Interviewer: The target is the exodeoxyribonuclease 7 small subunit from Bradyrhizobium sp.

Target sequence: MADNTVADVKKLSFERAIEELESIVKRLEDGKVPLEESVTIYERGEALKRRCEELLRQAEARVEKITTDASGRATGTAPLDVQ

Starting minibinder: SLDELHKEILPVIEELAGIAASFTKKAKNTFNRAVKTIKKYLKTKKDPAKSMEKIVKLEKQAVKALEKVPHEYAQRIINLLKKLIEAGELELNN

Here is the predicted structure of the unmutated complex.
């Protein structure tokens, strides 16, 4: 159970990712991270931030498609097949 | 069509419920009510306009809940909700 990698971050829910990220930020701000662990903790924080952004960006992309399809239907210019 | 919109928004509202859980219990609960409303319509196919009107109302309530959260991700969710509200209102007028 080696937690020195970031491989498991890709499996985290948004709630778990942001919870851990905020904990890491607080530890860094409070100076509670030993210097020799700082790089590893920073790398994990960056990975967690990327995970949060990825999940939010996925939701944003889905909404953009929905709004584009709905707007086209309202103006009568959208494709009838929305798959 | 209102039927297609219900299908399209379900996975998005489910995702947003999970994300909103991080910020406010009120928004999480509001999204969960929207999910329940969508699923009920998809199962019964009854009253699509009334169903979508309820969903739009819940989306507006979620915006109000998130407006009190001082986090950039909450603002991004608000922007998404406003787009979904617009899509729902356009489809209701179609």
């Amino acid at each position: 159970m080696a937690d020195n990698t970031v491989a498991d971050v890709k499996k985290l829910s948004f709630e778990r990712a942001i919870e851990e990220l905020e904990s890491i930020v607080k530890r860094l701000e409070d100076g509670k991270v030993p210097l020799e662990e700082s790089v590893t903790i920073y790398e994990r924080g960056e990975a967690l931030k990327r995970r949060c952004e990825e999940l939010l960006r996925q939701a944003e992309a889905r909404v953009e498609k929905i709004t584009t399809d709905a707007s086209g239907r309202a103006t009568g210019t959208a494709p009838l097949d929305v798959q | 069509s209102l039927d297609e919109l219900h299908k399209e928004i379900l996975p998005v509202i489910e995702e947003l419920a999970g994300i909103a859980a991080s910020f406010t219990k009120k928004a999480k609960n509001t999204f969960n009510r929207a999910v329940k409303t969508i699923k009920k319509y998809l199962k019964t196919k009854k009253d699509p306009a009334k169903s979508m009107e309820k969903i739009v109302k819940l989306e507006k309530q979620a915006v109000k809940a998130l407006e009190k959260v001082p986090h950039e991700y909450a603002q991004r969710i608000i922007n998404l909700l406003k787009k979904l509200i617009e899509a729902g209102e356009l489809e209701l007028n179609n």

All structures and mutation effects here are computed, not measured.

The binder's L80, on helix 4, rests against target A59, E60 and V63. Does L80M hurt binding?

Designer: No, it is predicted to help, and this mutant becomes the current lead. Methionine meets the same three residues, perhaps fitting them better because it is unbranched and flexible. Elsewhere, binder E4 gains a salt bridge to target R73.

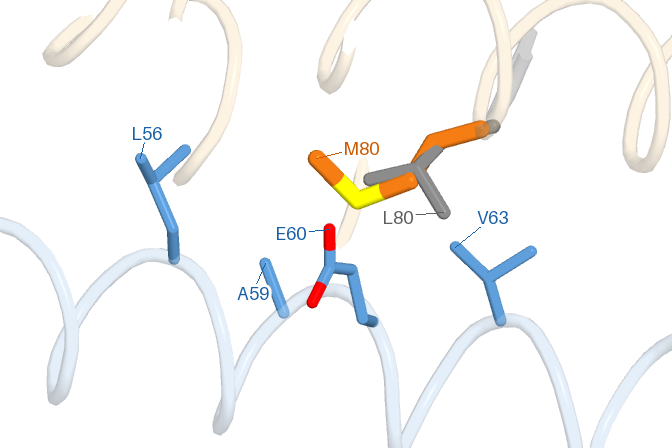
L80M beside target L56, A59, E60 and V63, with the old side chain gray, the new one orange and target residues blue. These views use one predicted model apiece and draw its polar contacts as dashes; some don't hold up in repeat predictions, and the text doesn't count them.

Interviewer: On binder helix 1, E8 contacts target I66, D69 and R73, E15 salt-bridges target R62, and I19 touches target F14 and L56. Does E8D/E15I/I19F raise affinity?

Designer: No, predicted affinity is about the same, so the lead stays. Phenylalanine adds target L55 and A59, but positions 8 and 15 lose their salt bridges, possibly offsetting that.

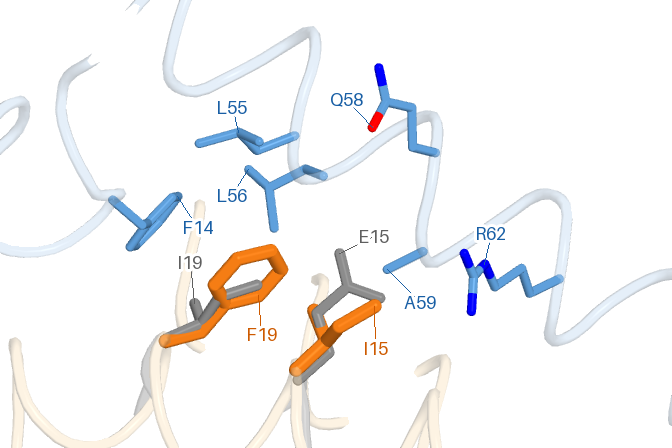
I19F and E15I with target F14, L55, L56, A59 and R62.

Interviewer: Binder F23 and Y73 share target F14 and I18, while binder L84 meets target V63 and I66. What's the outcome of F23M/Y73F/L84M?

Designer: A reduction in predicted binding. Binder M23 loses target I18 and binder M84 loses target I66, while the ring at 73 keeps its neighbors. Thinner hydrophobic packing is plausible, though no mutation is isolated.

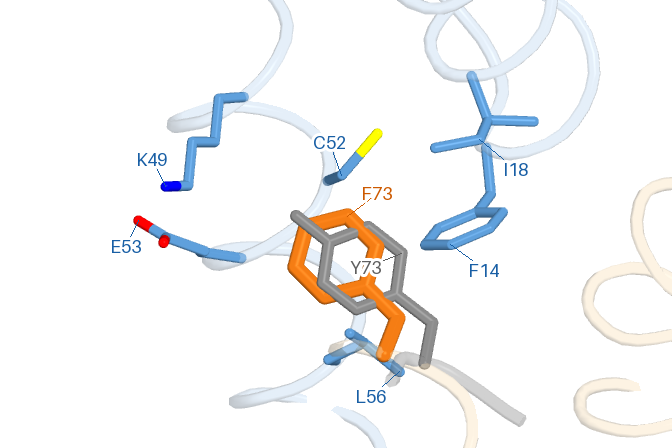
Y73F among target F14, I18, C52, E53 and L56.

Interviewer: E15T/I19M replaces the glutamate paired with target R62 and the isoleucine against target F14 and L56. Does it undermine the current lead?

Designer: No, it builds on it slightly in the predictions, and both mutations carry forward. Threonine gives up the salt bridge, but methionine also reaches target L55, which may compensate.

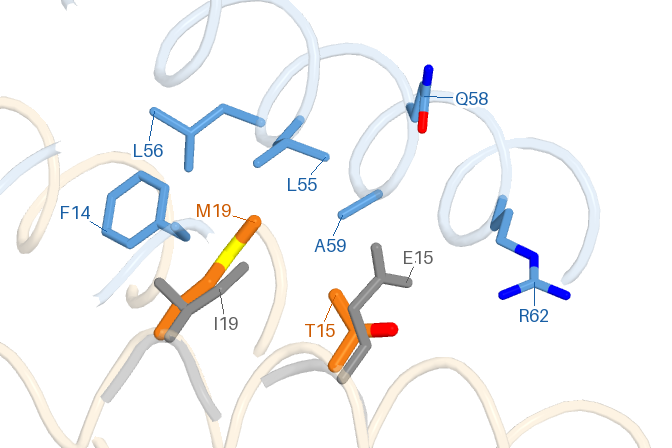
I19M and E15T with target F14, L55, L56, A59 and R62.

Interviewer: Binder R76, on helix 4, lies against target L56 and pairs with target E60. Does R76Y hurt?

Designer: No, modelled binding is essentially unchanged, and arginine stays. Tyrosine touches both residues, so packing may substitute for the salt bridge.

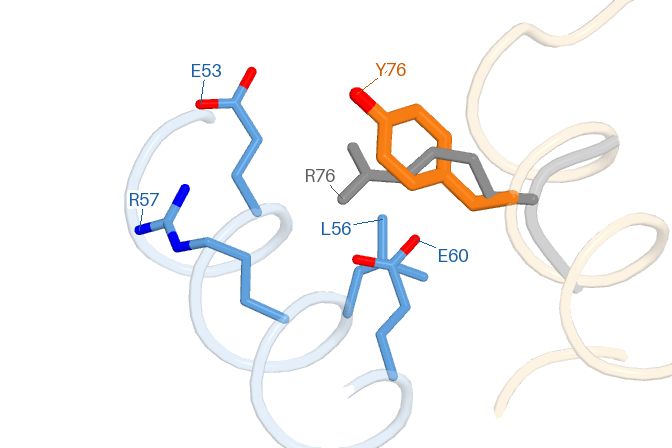
R76Y near target E53, L56, R57 and E60.

Interviewer: Further along, binder E86 has no stable target contact, and E91 salt-bridges target R73. Does E86G/E91L gain affinity?

Designer: No, predicted affinity holds level, and neither is kept. Glycine stays out of contact, while leucine trades the salt bridge for packing against target A70, apparently an even exchange.

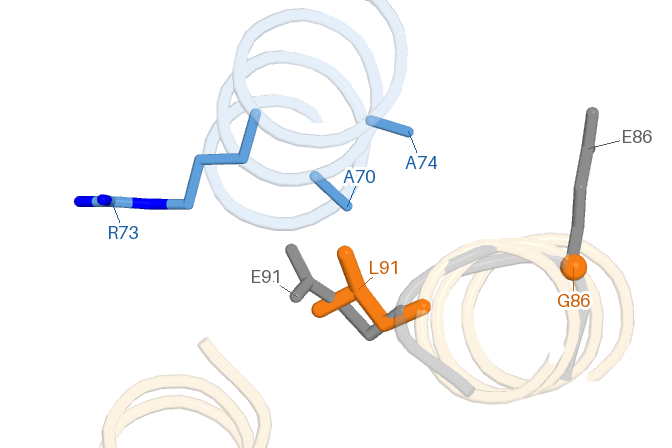
E91L and E86G with target A70, R73 and A74.

Interviewer: Binder E8 and E91 both pair with target R73, and the binder's terminal N94 hydrogen-bonds to that arginine's backbone. How does E8L/E91M/N94Y fare?

Designer: Predicted binding falls. Leucine still touches target I66, methionine meets target A70 and R73, and tyrosine keeps the backbone bond. Both salt bridges disappear, but they also do in the previous mutant, so that alone doesn't explain it.

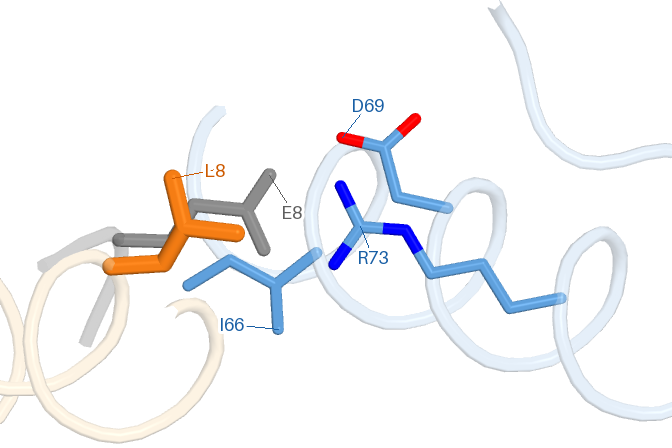
E8L beside target I66, D69 and R73.

Interviewer: Binder Y73 nestles among target F14, I18, C52, E53 and L56. Binder K83 pairs with target E64, and binder N94 touches target R73 and A74. Does Y73D/K83S/N94S undermine the lead?

Designer: Yes, binding is predicted to weaken. Aspartate retains only target F14 and L56, and the serines lose the salt bridge and backbone bond. Putting a short, charged side chain in a largely hydrophobic site is a likely cost.

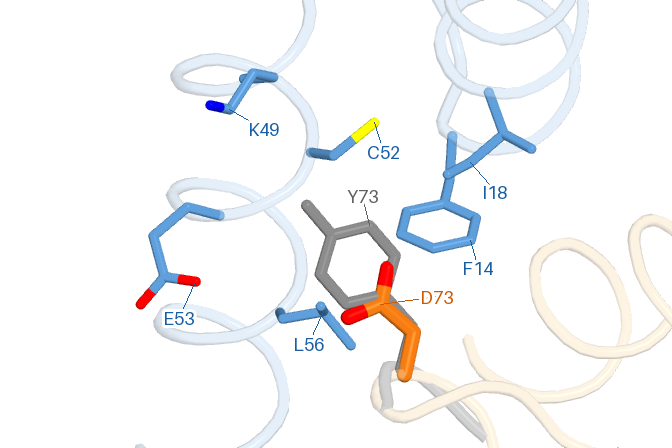
Y73D among target F14, I18, C52, E53 and L56.

Interviewer: K83I/E91W replaces the helix 4 residues salt-bridged to target E64 and R73. Does it hurt binding?

Designer: Yes, according to the prediction. Isoleucine touches target V63 and T67, and tryptophan meets target A70, but both bridges go. Binder V12 and L84 also lose target R62 and I66 respectively, suggesting a disturbed fit.

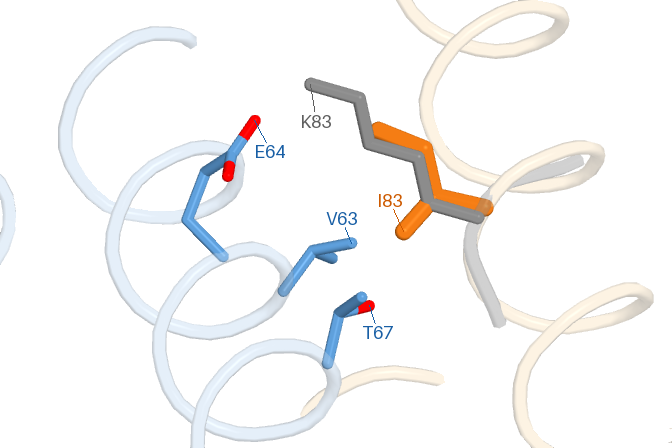
K83I near target V63, E64 and T67.

Interviewer: E8D/E91L changes two glutamates paired with target R73. Does affinity improve?

Designer: No, computed affinity is about equal, and the lead stands. Aspartate keeps its salt bridge, while leucine lies against target A70, R73 and A74, perhaps making up for the lost charge.

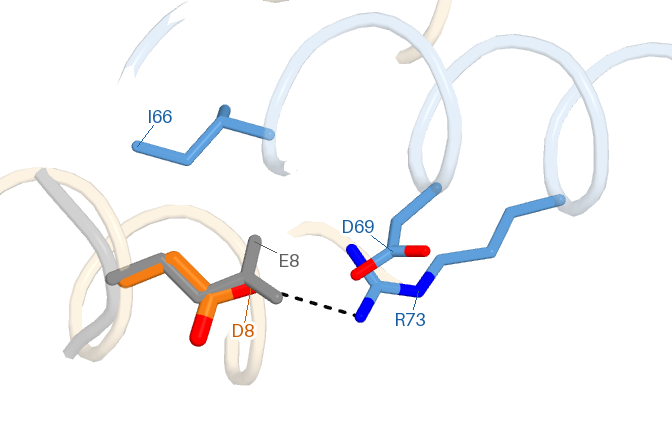
E8D beside target I66, D69 and R73.

Interviewer: Binder E8 contacts target I66 and R73. Binder S22, on helix 1, only grazes target F14, E15 and I18, and binder I78 has no lasting target contact. What's the outcome of E8D/S22H/I78A?

Designer: A predicted improvement, making this the current lead. Histidine sits against target I18, E19 and E22, hydrogen-bonding to the last. Aspartate loses the salt bridge here, and alanine adds no contact. Histidine's longer reach is the likeliest explanation, although the mutations arrive together.

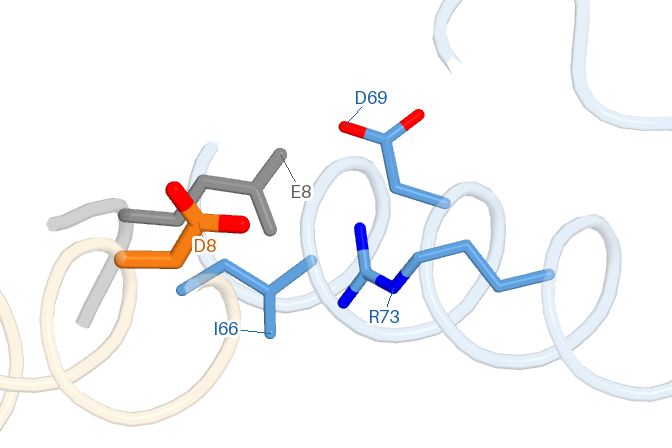
E8D with target I66, D69 and R73.

Interviewer: H22Y/Y73M replaces that histidine and the nestled tyrosine, now hydrogen-bonded to target E53. Does it undermine what the lead does well?

Designer: Yes, modelled binding weakens. The new tyrosine keeps histidine's neighbors without its hydrogen bond, and methionine loses target I18 and E53. Either the missing bonds or the missing ring at 73 could matter.

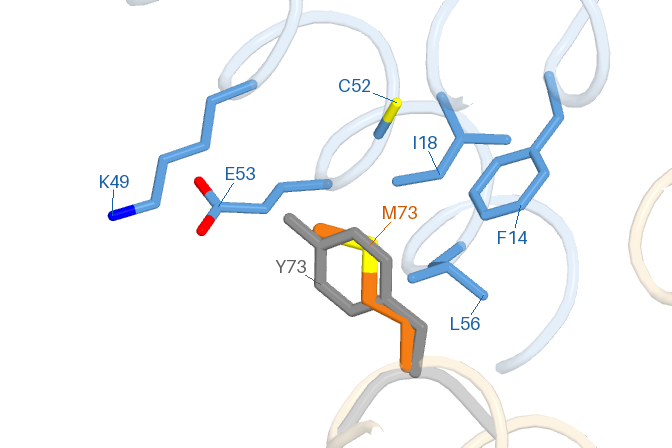
Y73M among target F14, I18, C52, E53 and L56.

Interviewer: Binder T15 now hydrogen-bonds to target R62, and binder K83 still pairs with target E64. Does T15I/K83S hurt?

Designer: No, predicted binding hardly moves, and the lead stays. Isoleucine leans on target R62, while serine just brushes target V63 and T67. The lysine's bridge seems dispensable here, hinting that K83S is not the main problem in Y73D/K83S/N94S.

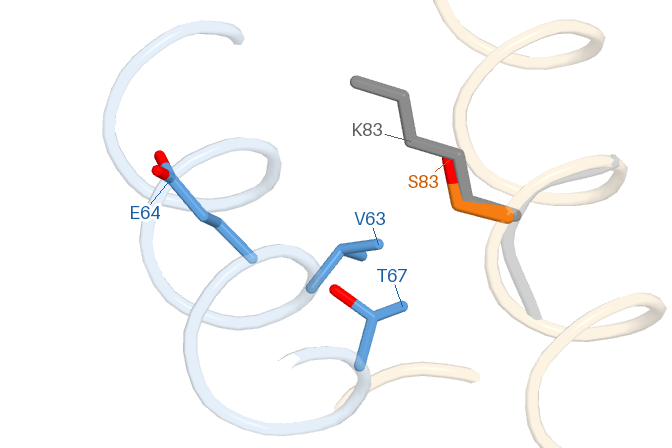
K83S near target V63, E64 and T67.

Interviewer: Binder E4, early in helix 1, salt-bridges target R73. Is E4Q a gain-of-affinity mutation?

Designer: No, expected affinity is unchanged, so glutamate remains. Glutamine still touches the arginine, and binder D8 picks up a salt bridge to it, possibly covering the loss.

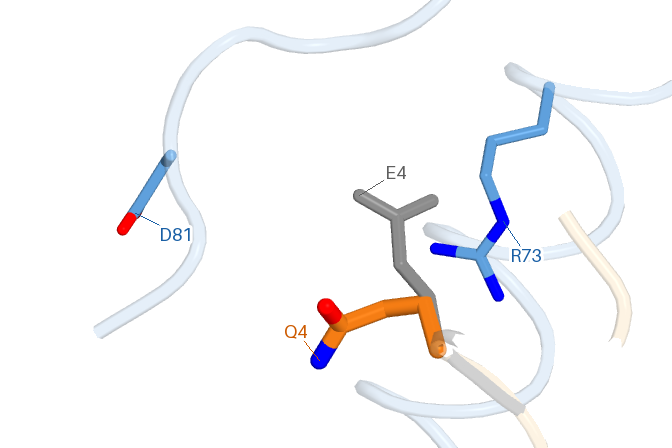
E4Q with target R73 and D81.

Interviewer: Binder L16 skims target A59, and binder R76 contacts target L56 and E60. What comes of L16I/R76H?

Designer: No meaningful shift in predicted binding, so neither is adopted. Isoleucine grazes target V63. Histidine leaves target L56 but hydrogen-bonds to target E60, which also gains a salt bridge from binder K83, perhaps replacing arginine's contribution.

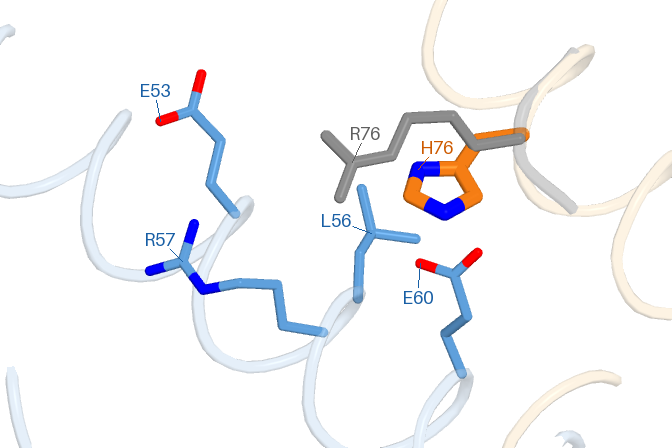
R76H near target E53, L56, R57 and E60.

Interviewer: Which design is best overall?

Designer: The one carrying E8D/E15T/I19M/S22H/I78A/L80M. It is predicted to bind far better than the start, with a confidently modelled interface.

Its sequence: SLDELHKDILPVIETLAGMAAHFTKKAKNTFNRAVKTIKKYLKTKKDPAKSMEKIVKLEKQAVKALEKVPHEYAQRIANMLKKLIEAGELELNN

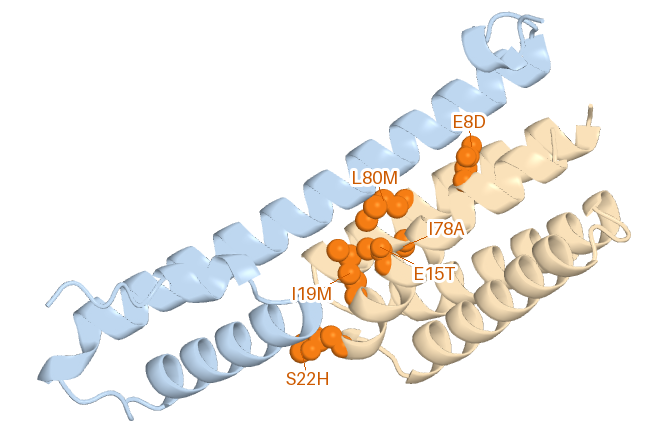
The whole final complex, with the target pale blue, the binder pale orange and side chains that differ from the start as orange spheres.

Interviewer: What does this target want from a binder?

Designer: The predictions favor hydrophobic coverage from helices 1 and 4. Binder M19, F23 and Y73 together cover target F14, I18 and L56, while binder I9, V12 and L84 gather around target I66. Methionine at 80, against target A59, E60 and V63, is the only improvement traced to a single mutation. Histidine appears to suit position 22, where it can both pack and hydrogen-bond to target E22.

Individual salt bridges look more negotiable: binder positions 4, 15, 76, 83 and 91 each accept an uncharged residue in some mutant.

The predictions argue against replacing the ring at 73 with aspartate or methionine, trimming contacts at 23 and 84, or swapping charges for hydrophobic bulk as in E8L/E91M/N94Y and K83I/E91W. Each caution rests on combined mutations, so the cost of any one remains uncertain.